Researcher: How does a nanobody grip a site where greasy helical side chains lie among lysines, an arginine and acidic loop residues? It has to cover the hydrophobic surface while accommodating the charges around it. The target is an aminoglycoside phosphotransferase domain-containing protein from Paenibacillus.

Target sequence: MYLMISLFDDSIYGWYALDIAIAATHAVWWGSPADDRKSKNEFTKQFLKEFLTGYFKHNDLDTYWVRQIPMFMDYRNICSYFWWLNSWDGDESRLSEFQQTAITQAINLIHNGQMFDGCDIQL

Starting nanobody: EVQLQESGGGLVQAGGSLRLSCAASGRSLDFYDMGWFRQAPGKEREFVAEINDDGDSTYYADSVKGRFTISRDNAKNTVYLQMNSLKPEDTAVYYCAARFFFLKSYGYWGQGTQVTVSS

Predicted complex (target, then binder):
């Protein structure tokens, strides 16, 4: 009983960090002033500084989980591209030229072990 | 882990100047407030100066105001303490410290560098 409650509580803290990462990921997607890797990484740094300043006024979260936010952002990006690719059953002829280019770039990042633009930061 | 290494300490005449450096490794300092502390023999460690993560807010102990300047260069991952008009009372081991900008307590500390001010 106590051990199960303890494990569930730890899982909740991971979900809080994931929620922050999802918010940051959406902020980069819709709010970044430029599409290049450097601009997106800098945007993420600034977003997180502002968000965490506000977050910790009323909340607490172990720094272990705060440090996982970039990895959770990278995971969220990976999932989005795989979901989109699976929706077309891998048939690239059904995609626009823009969509095909975006998927190819995402696959190259994943194959090379590189984090997505906006996620390559350290907390 | 943030790892901190102080340098620039030494022996200096009263009225002289020294600049301490604190190089960080393992993590970028982009999200860290940085501070300098000092400890003289037989005394408690005391606060000297602090600079926030962006570098736009500083705070100094009354005993060093107007004489010491803290600064940071996040591109070089380094924090500095410019010490002017040094007095024998400034003799101490100087420590660099870091904390996440949203925390109240400093969690990471260097090994210290000795500053000795002779008359």
């Amino acid at each position: 009983m106590y051990l199960m409650i303890s494990l569930f509580d730890d899982s909740i803290y991971g979900w809080y960090a994931l929620d922050i990462a999802i918010a940051a990921t959406h902020a980069v997607w819709w709010g970044s002033p430029a599409d290049d890797r450097k601009s997106k990484n800098e945007f993420t740094k600034q977003f997180l500084k502002e968000f965490l300043t506000g977050y910790f006024k009323h909340n607490d979260l172990d720094t272990y989980w705060v440090r996982q936010i970039p990895m959770f952002m990278d995971y969220r990006n990976i999932c989005s591209y795989f979901w989109w690719l699976n929706s077309w059953d891998g048939d690239e002829s059904r995609l626009s030229e823009f969509q095909q280019t975006a998927i190819t770039q995402a696959i190259n990042l994943i194959h090379n072990g590189q984090m997505f633009d906006g996620c390559d930061i350290q907390l | 882990e943030v790892q901190l290494q102080e340098s620039g300490g030494g022996l200096v005449q009263a009225g002289g100047s020294l600049r301490l450096s604190c190089a960080a490794s393992g993590r970028s300092l982009d999200f860290y407030d940085m501070g300098w502390f000092r400890q003289a023999p037989g005394k408690e460690r005391e606060f000297v100066a602090e600079i926030n993560d962006d570098g736009d807010s500083t705070y100094y102990a009354d005993s060093v105001k107007g004489r010491f300047t803290i600064s940071r260069d996040n591109a070089k991952n380094t924090v500095y303490l410019q010490m002017n008009s040094l007095k024998p009372e400034d003799t101490a081991v100087y420590y660099c410290a870091a904390r996440f900008f949203f925390l109240k307590s400093y969690g990471y500390w260097g090994q210290g560098t000795q500053v000795t001010v002779s008359s």

Modeller: The structures and binding effects here are computed, not measured, and may be mistaken. Numbering runs sequentially along each chain, without an antibody scheme. Every substitution is in the binder, and each candidate is built on and compared with the baseline, the best design so far.

Researcher: What does L103K in CDR3 do?

Modeller: Predicted binding is unchanged, so leucine stays. It only grazes target T63, and lysine likewise just brushes target D60, L61 and T63.

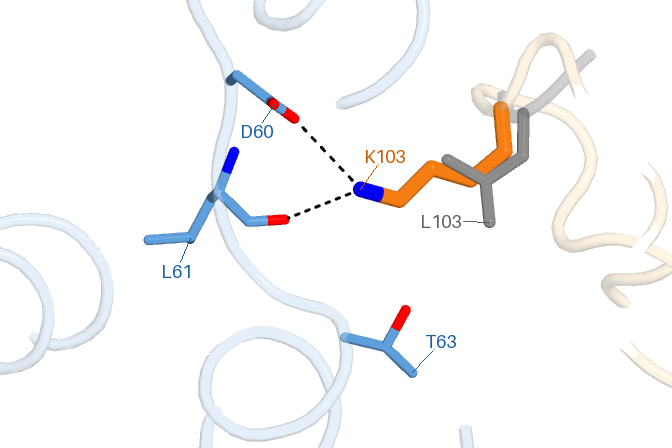
L103K beside target D60, L61 and T63, with the old side chain gray, the new one orange and target residues blue. These views use one predicted model apiece and draw its polar contacts as dashes; only those that persist from model to model count as bonds in the text.

Researcher: How about F31L in CDR1, D54L in CDR2, and F101E and F102I in CDR3?

Modeller: Together they are predicted to diminish binding. The baseline's phenylalanines cover target residues including K49, L52, F56 and L123, while binder D54 pairs with target K49. The candidate has no reliable pose, and no single substitution can be blamed.

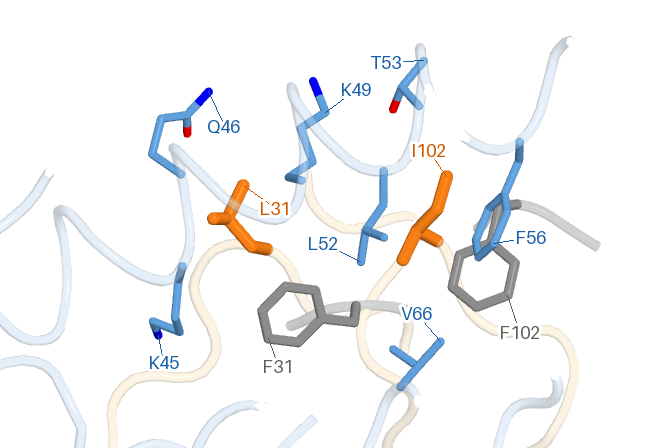
F102I and F31L near target K45, K49, L52, F56 and V66.

Researcher: And F31I alone?

Modeller: Predicted binding is reduced. The ring lies against target K45, K49 and L123. Isoleucine's placement is uncertain, but a smaller, branched side chain probably cannot span that surface.

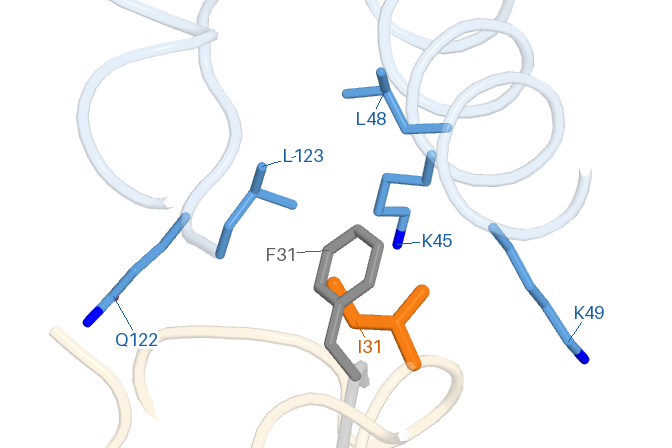
F31I beside target K45, K49 and L123.

Researcher: What about D30N and Y32R in CDR1, with F101Y and Y108R in CDR3?

Modeller: That set reduces predicted binding. In the baseline, binder D30 forms a salt bridge with target K45, binder F101 rests on target K49 and T53, and both tyrosines hydrogen-bond to target R67. No dependable pose emerges, though adding positive charge near a basic surface is a plausible cost.

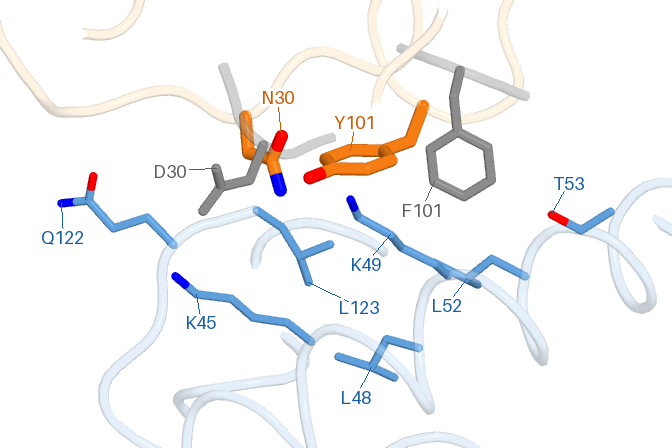
F101Y and D30N, laid onto the baseline's pose, near target K45, K49 and T53.

Researcher: What happens with F102V?

Modeller: Predicted binding is greatly improved, and this becomes the baseline. Phenylalanine contacts target L52, F56, T63 and V66, whereas valine keeps only L52 and F56. Its neighbours adjust: binder F100 trades target R67 for V66, and binder F101 trades target T53 for L52. The smaller residue seems to let the loop settle onto more hydrophobic surface.

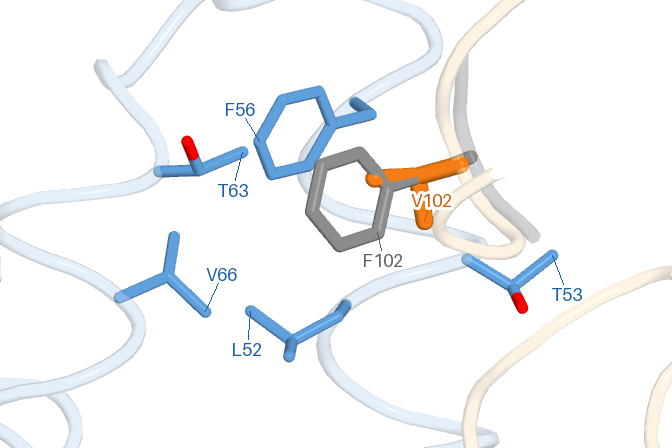
F102V among target L52, F56, T63 and V66.

Researcher: And V102K?

Modeller: It is predicted to diminish binding sharply. Lysine lies against target T53, giving up valine's contacts with target L52 and F56. Its charge presumably suits that greasy patch poorly.

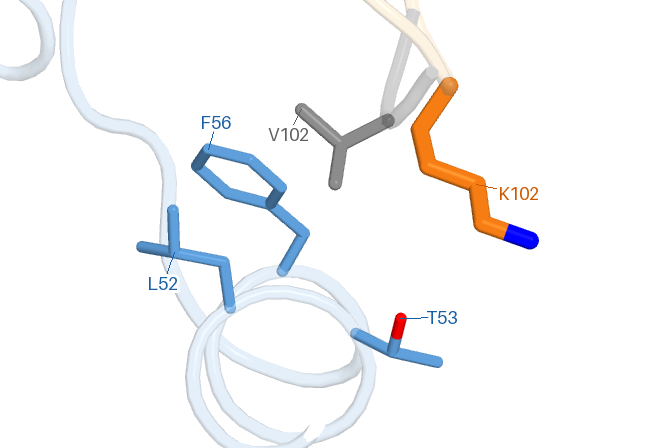
V102K beside target L52, T53 and F56.

Researcher: What does S28Q do in CDR1?

Modeller: It leaves predicted binding unchanged. Serine and glutamine both merely skim target Q122.

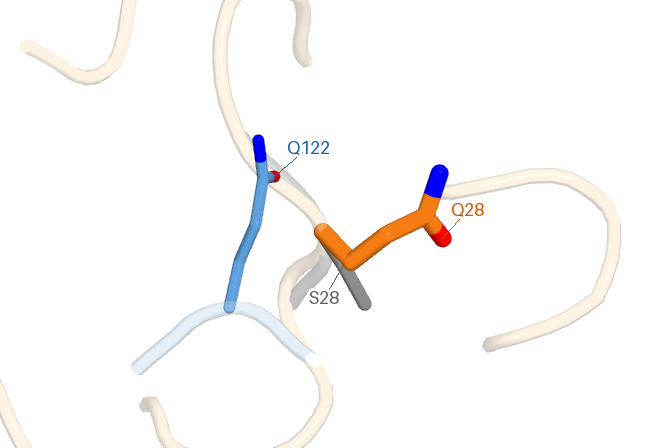
S28Q beside target Q122.

Researcher: And S28D?

Modeller: Predicted binding is improved, so D28 joins the baseline. Where serine hardly reaches the target, aspartate nestles against target K45 and Q122, with hydrogen bonds to the latter's backbone. Binder R27 also gains a backbone hydrogen bond with target Q122, though binder F31 loses its contact there and binder D30 nears the like-charged target E42. Since glutamine makes no difference, a short acid near target K45 may be what draws the loop in.

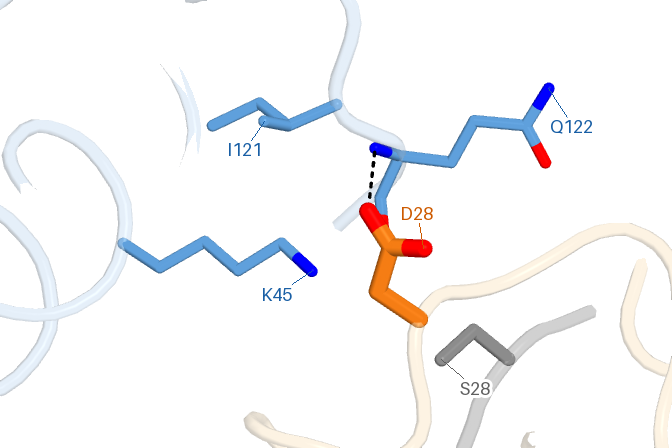
S28D beside target K45, I121 and Q122.

Researcher: What about R27V, F31W and D33A in CDR1, together with L103K?

Modeller: The combination is predicted to boost binding, and all four carry forward. Valine gives up arginine's contacts but removes a positive charge beside target R67. Tryptophan keeps target K45, K49 and L123, swaps I121 for L48, and hydrogen-bonds to the target's Q122 backbone. Binder position 33 has no stable contact either way.

Binder K103 now lies on target F56, forms a salt bridge with target D60 and bonds to the target's L61 backbone. Binder G26 gains backbone hydrogen bonds with target R67 and Q122, while binder D28 loses its bonds to Q122. Credit cannot be divided, and L103K alone was neutral on the starting design.

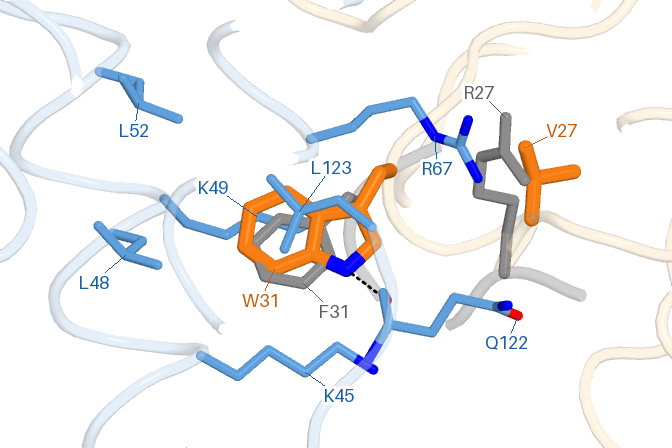
F31W and R27V near target K45, L48, K49, R67, Q122 and L123.

Researcher: How does F100Y in CDR3 fare?

Modeller: Predicted binding is greatly reduced. Tyrosine keeps phenylalanine's contacts with target T63 and V66 but loses L52 and L123. The hydroxyl is probably costly to bury among those leucines.

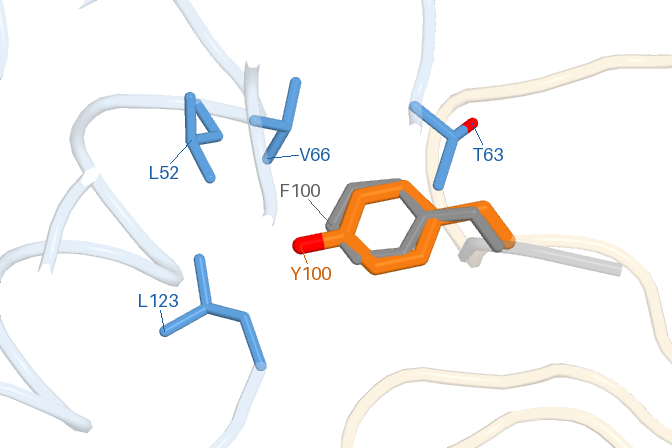
F100Y among target L52, T63, V66 and L123.

Researcher: And F100I?

Modeller: Predicted binding is unchanged, and F100 stays. Isoleucine also loses target L52 and L123, so that loss alone cannot explain tyrosine's result. Staying nonpolar may matter more, and a new hydrogen bond from binder Y32 to target R67 may compensate.

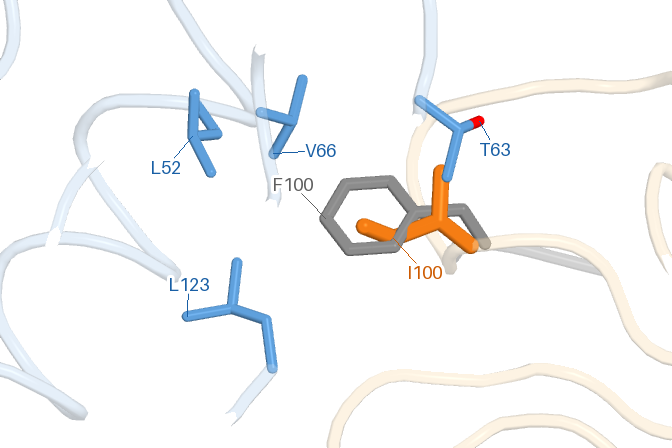
F100I among target L52, T63, V66 and L123.

Researcher: What about D54N in CDR2?

Modeller: There is no appreciable change in predicted binding, so aspartate remains. The salt bridge with target K49 disappears, as does binder G26's bond to target Q122. That bridge appears dispensable, perhaps because binder D53 also pairs with the lysine.

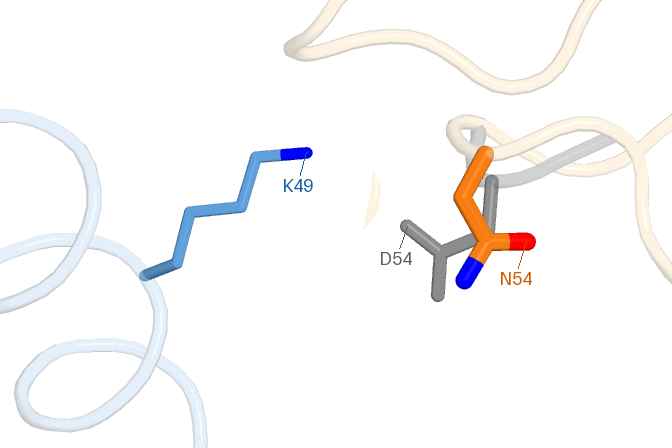
D54N beside target K49.

Researcher: And D30Y?

Modeller: Predicted binding is again unchanged, and the baseline stands. Tyrosine keeps the backbone hydrogen bond with target K49 and replaces the salt bridge to target K45 with packing along both lysines, apparently an even trade.

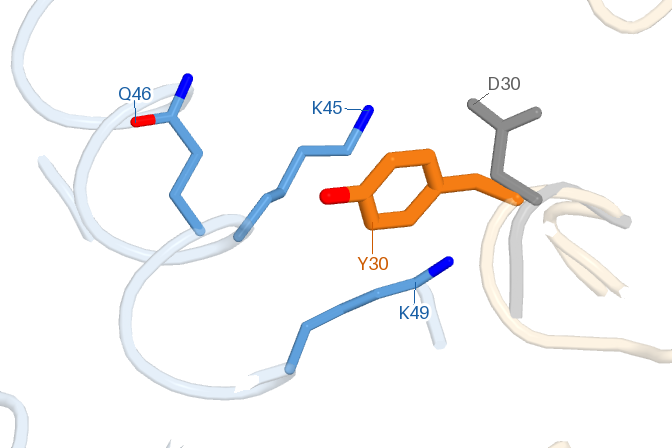
D30Y beside target K45, Q46 and K49.

Researcher: What comes of G26D and V27A in CDR1, with F101V and K103Y in CDR3?

Modeller: They are predicted to diminish binding greatly. Contacts at binder positions 26 and 27 persist, but V101 loses the ring's hold on target K49. Binder Y103 gives up the salt bridge to target D60 while gaining packing and hydrogen bonds at target T63. Binder D54 also parts from target K49, and binder F100 from target T63. The CDR3 substitutions look likelier causes, but neither is isolated.

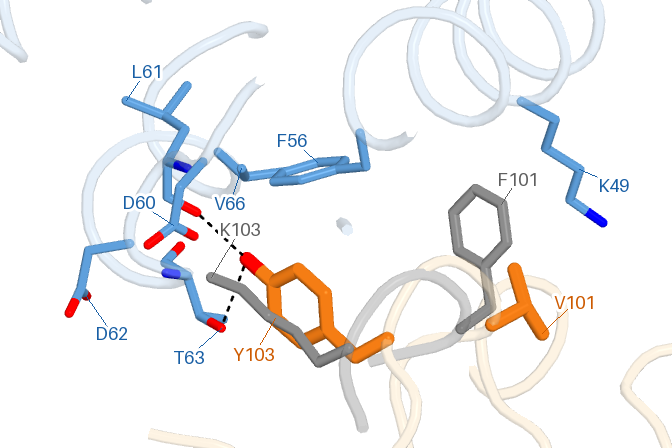
K103Y and F101V near target K49, F56, D60, L61 and T63.

Researcher: How about V27R, W31F, V102P and K103G?

Modeller: Predicted binding is greatly reduced, with no trustworthy pose to inspect. The set replaces the tryptophan that bonds to target Q122, the valine on target F56 and the lysine paired with target D60. Arginine might again repel target R67, and proline and glycine might reshape CDR3, but these are guesses.

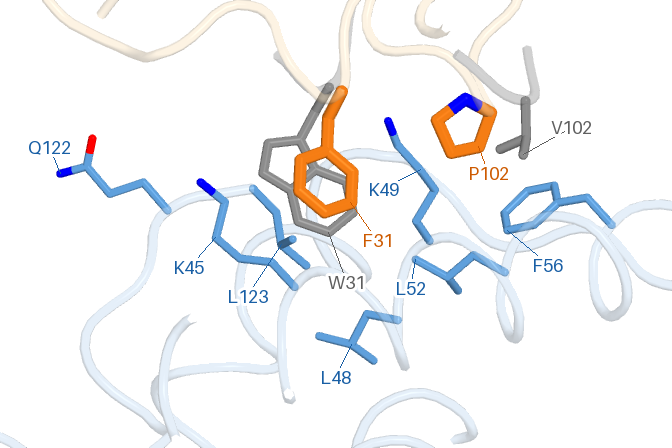
W31F and V102P near target K45, L48, K49, F56 and L123.

Researcher: What does G26Y do?

Modeller: Predicted binding holds steady, and glycine stays. The hydrogen bonds with target R67 and Q122 survive, presumably because they use the binder's backbone.

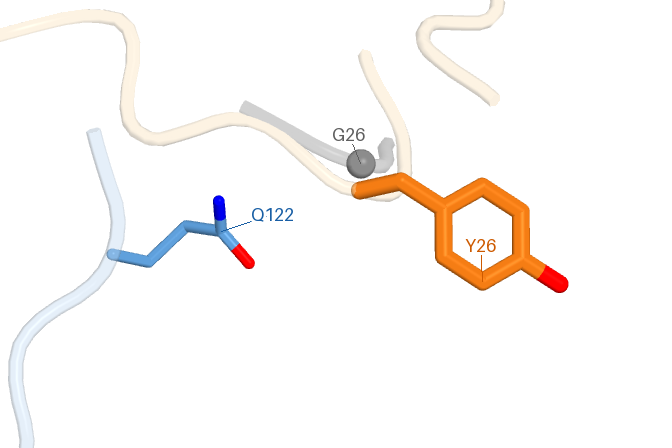
G26Y beside target Q122.

Researcher: And W31V?

Modeller: It greatly reduces predicted binding. Valine retains target K49 and L123 but loses K45, L48 and the bond to the Q122 backbone. Binder F100 also slips off target T63 and L123, and binder G26 loses its bond to target Q122, although binder D28 regains bonds there. As with F31I, a small branched side chain seems unable to replace a broad ring.

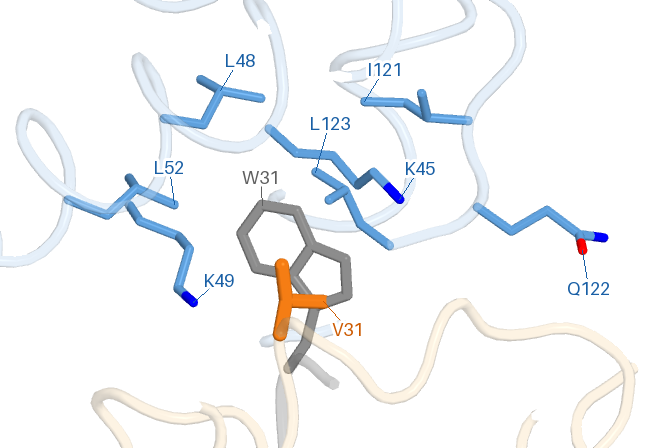
W31V among target K45, L48, K49, Q122 and L123.

Researcher: Which design is best overall?

Modeller: The one carrying R27V, S28D, F31W, D33A, F102V and L103K. Its predicted binding is greatly improved over the start, and its interface is modelled with confidence.

Final sequence: EVQLQESGGGLVQAGGSLRLSCAASGVDLDWYAMGWFRQAPGKEREFVAEINDDGDSTYYADSVKGRFTISRDNAKNTVYLQMNSLKPEDTAVYYCAARFFVKKSYGYWGQGTQVTVSS

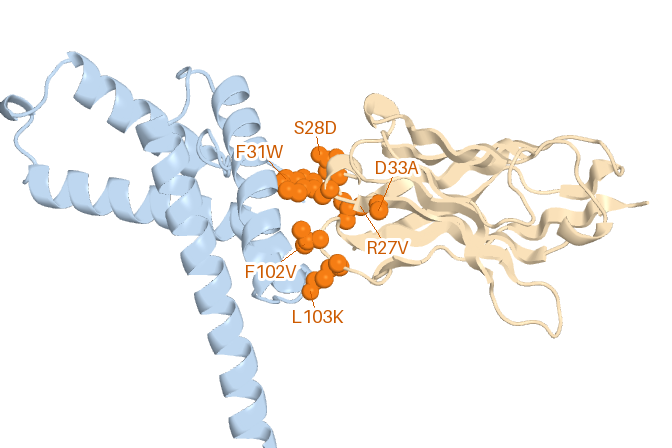
The whole final complex, with the target pale blue, the binder pale orange and side chains that differ from the start as orange spheres.

Researcher: So what does this target want from a binder?

Modeller: The predictions favor a closely fitted hydrophobic centre edged with complementary charges. Binder position 31 wants a large aromatic across target K45, L48, K49 and L123. Binder position 100 wants a nonpolar side chain, phenylalanine or isoleucine, and 102 does best with compact valine against target F56. Binder F101 on target K49 and binder K103 by target D60 belong to the favored design, though their support comes from combined substitutions.

Acids at binder positions 28, 30, 53 and 54 face target K45 and K49. Aspartate at binder position 28 improves predicted binding, while D30Y and D54N are each tolerated, as is G26Y, where the backbone makes the contacts. The predictions argue against small branched residues at binder position 31, a hydroxyl on the ring at 100, and either lysine or a bulky phenylalanine at 102.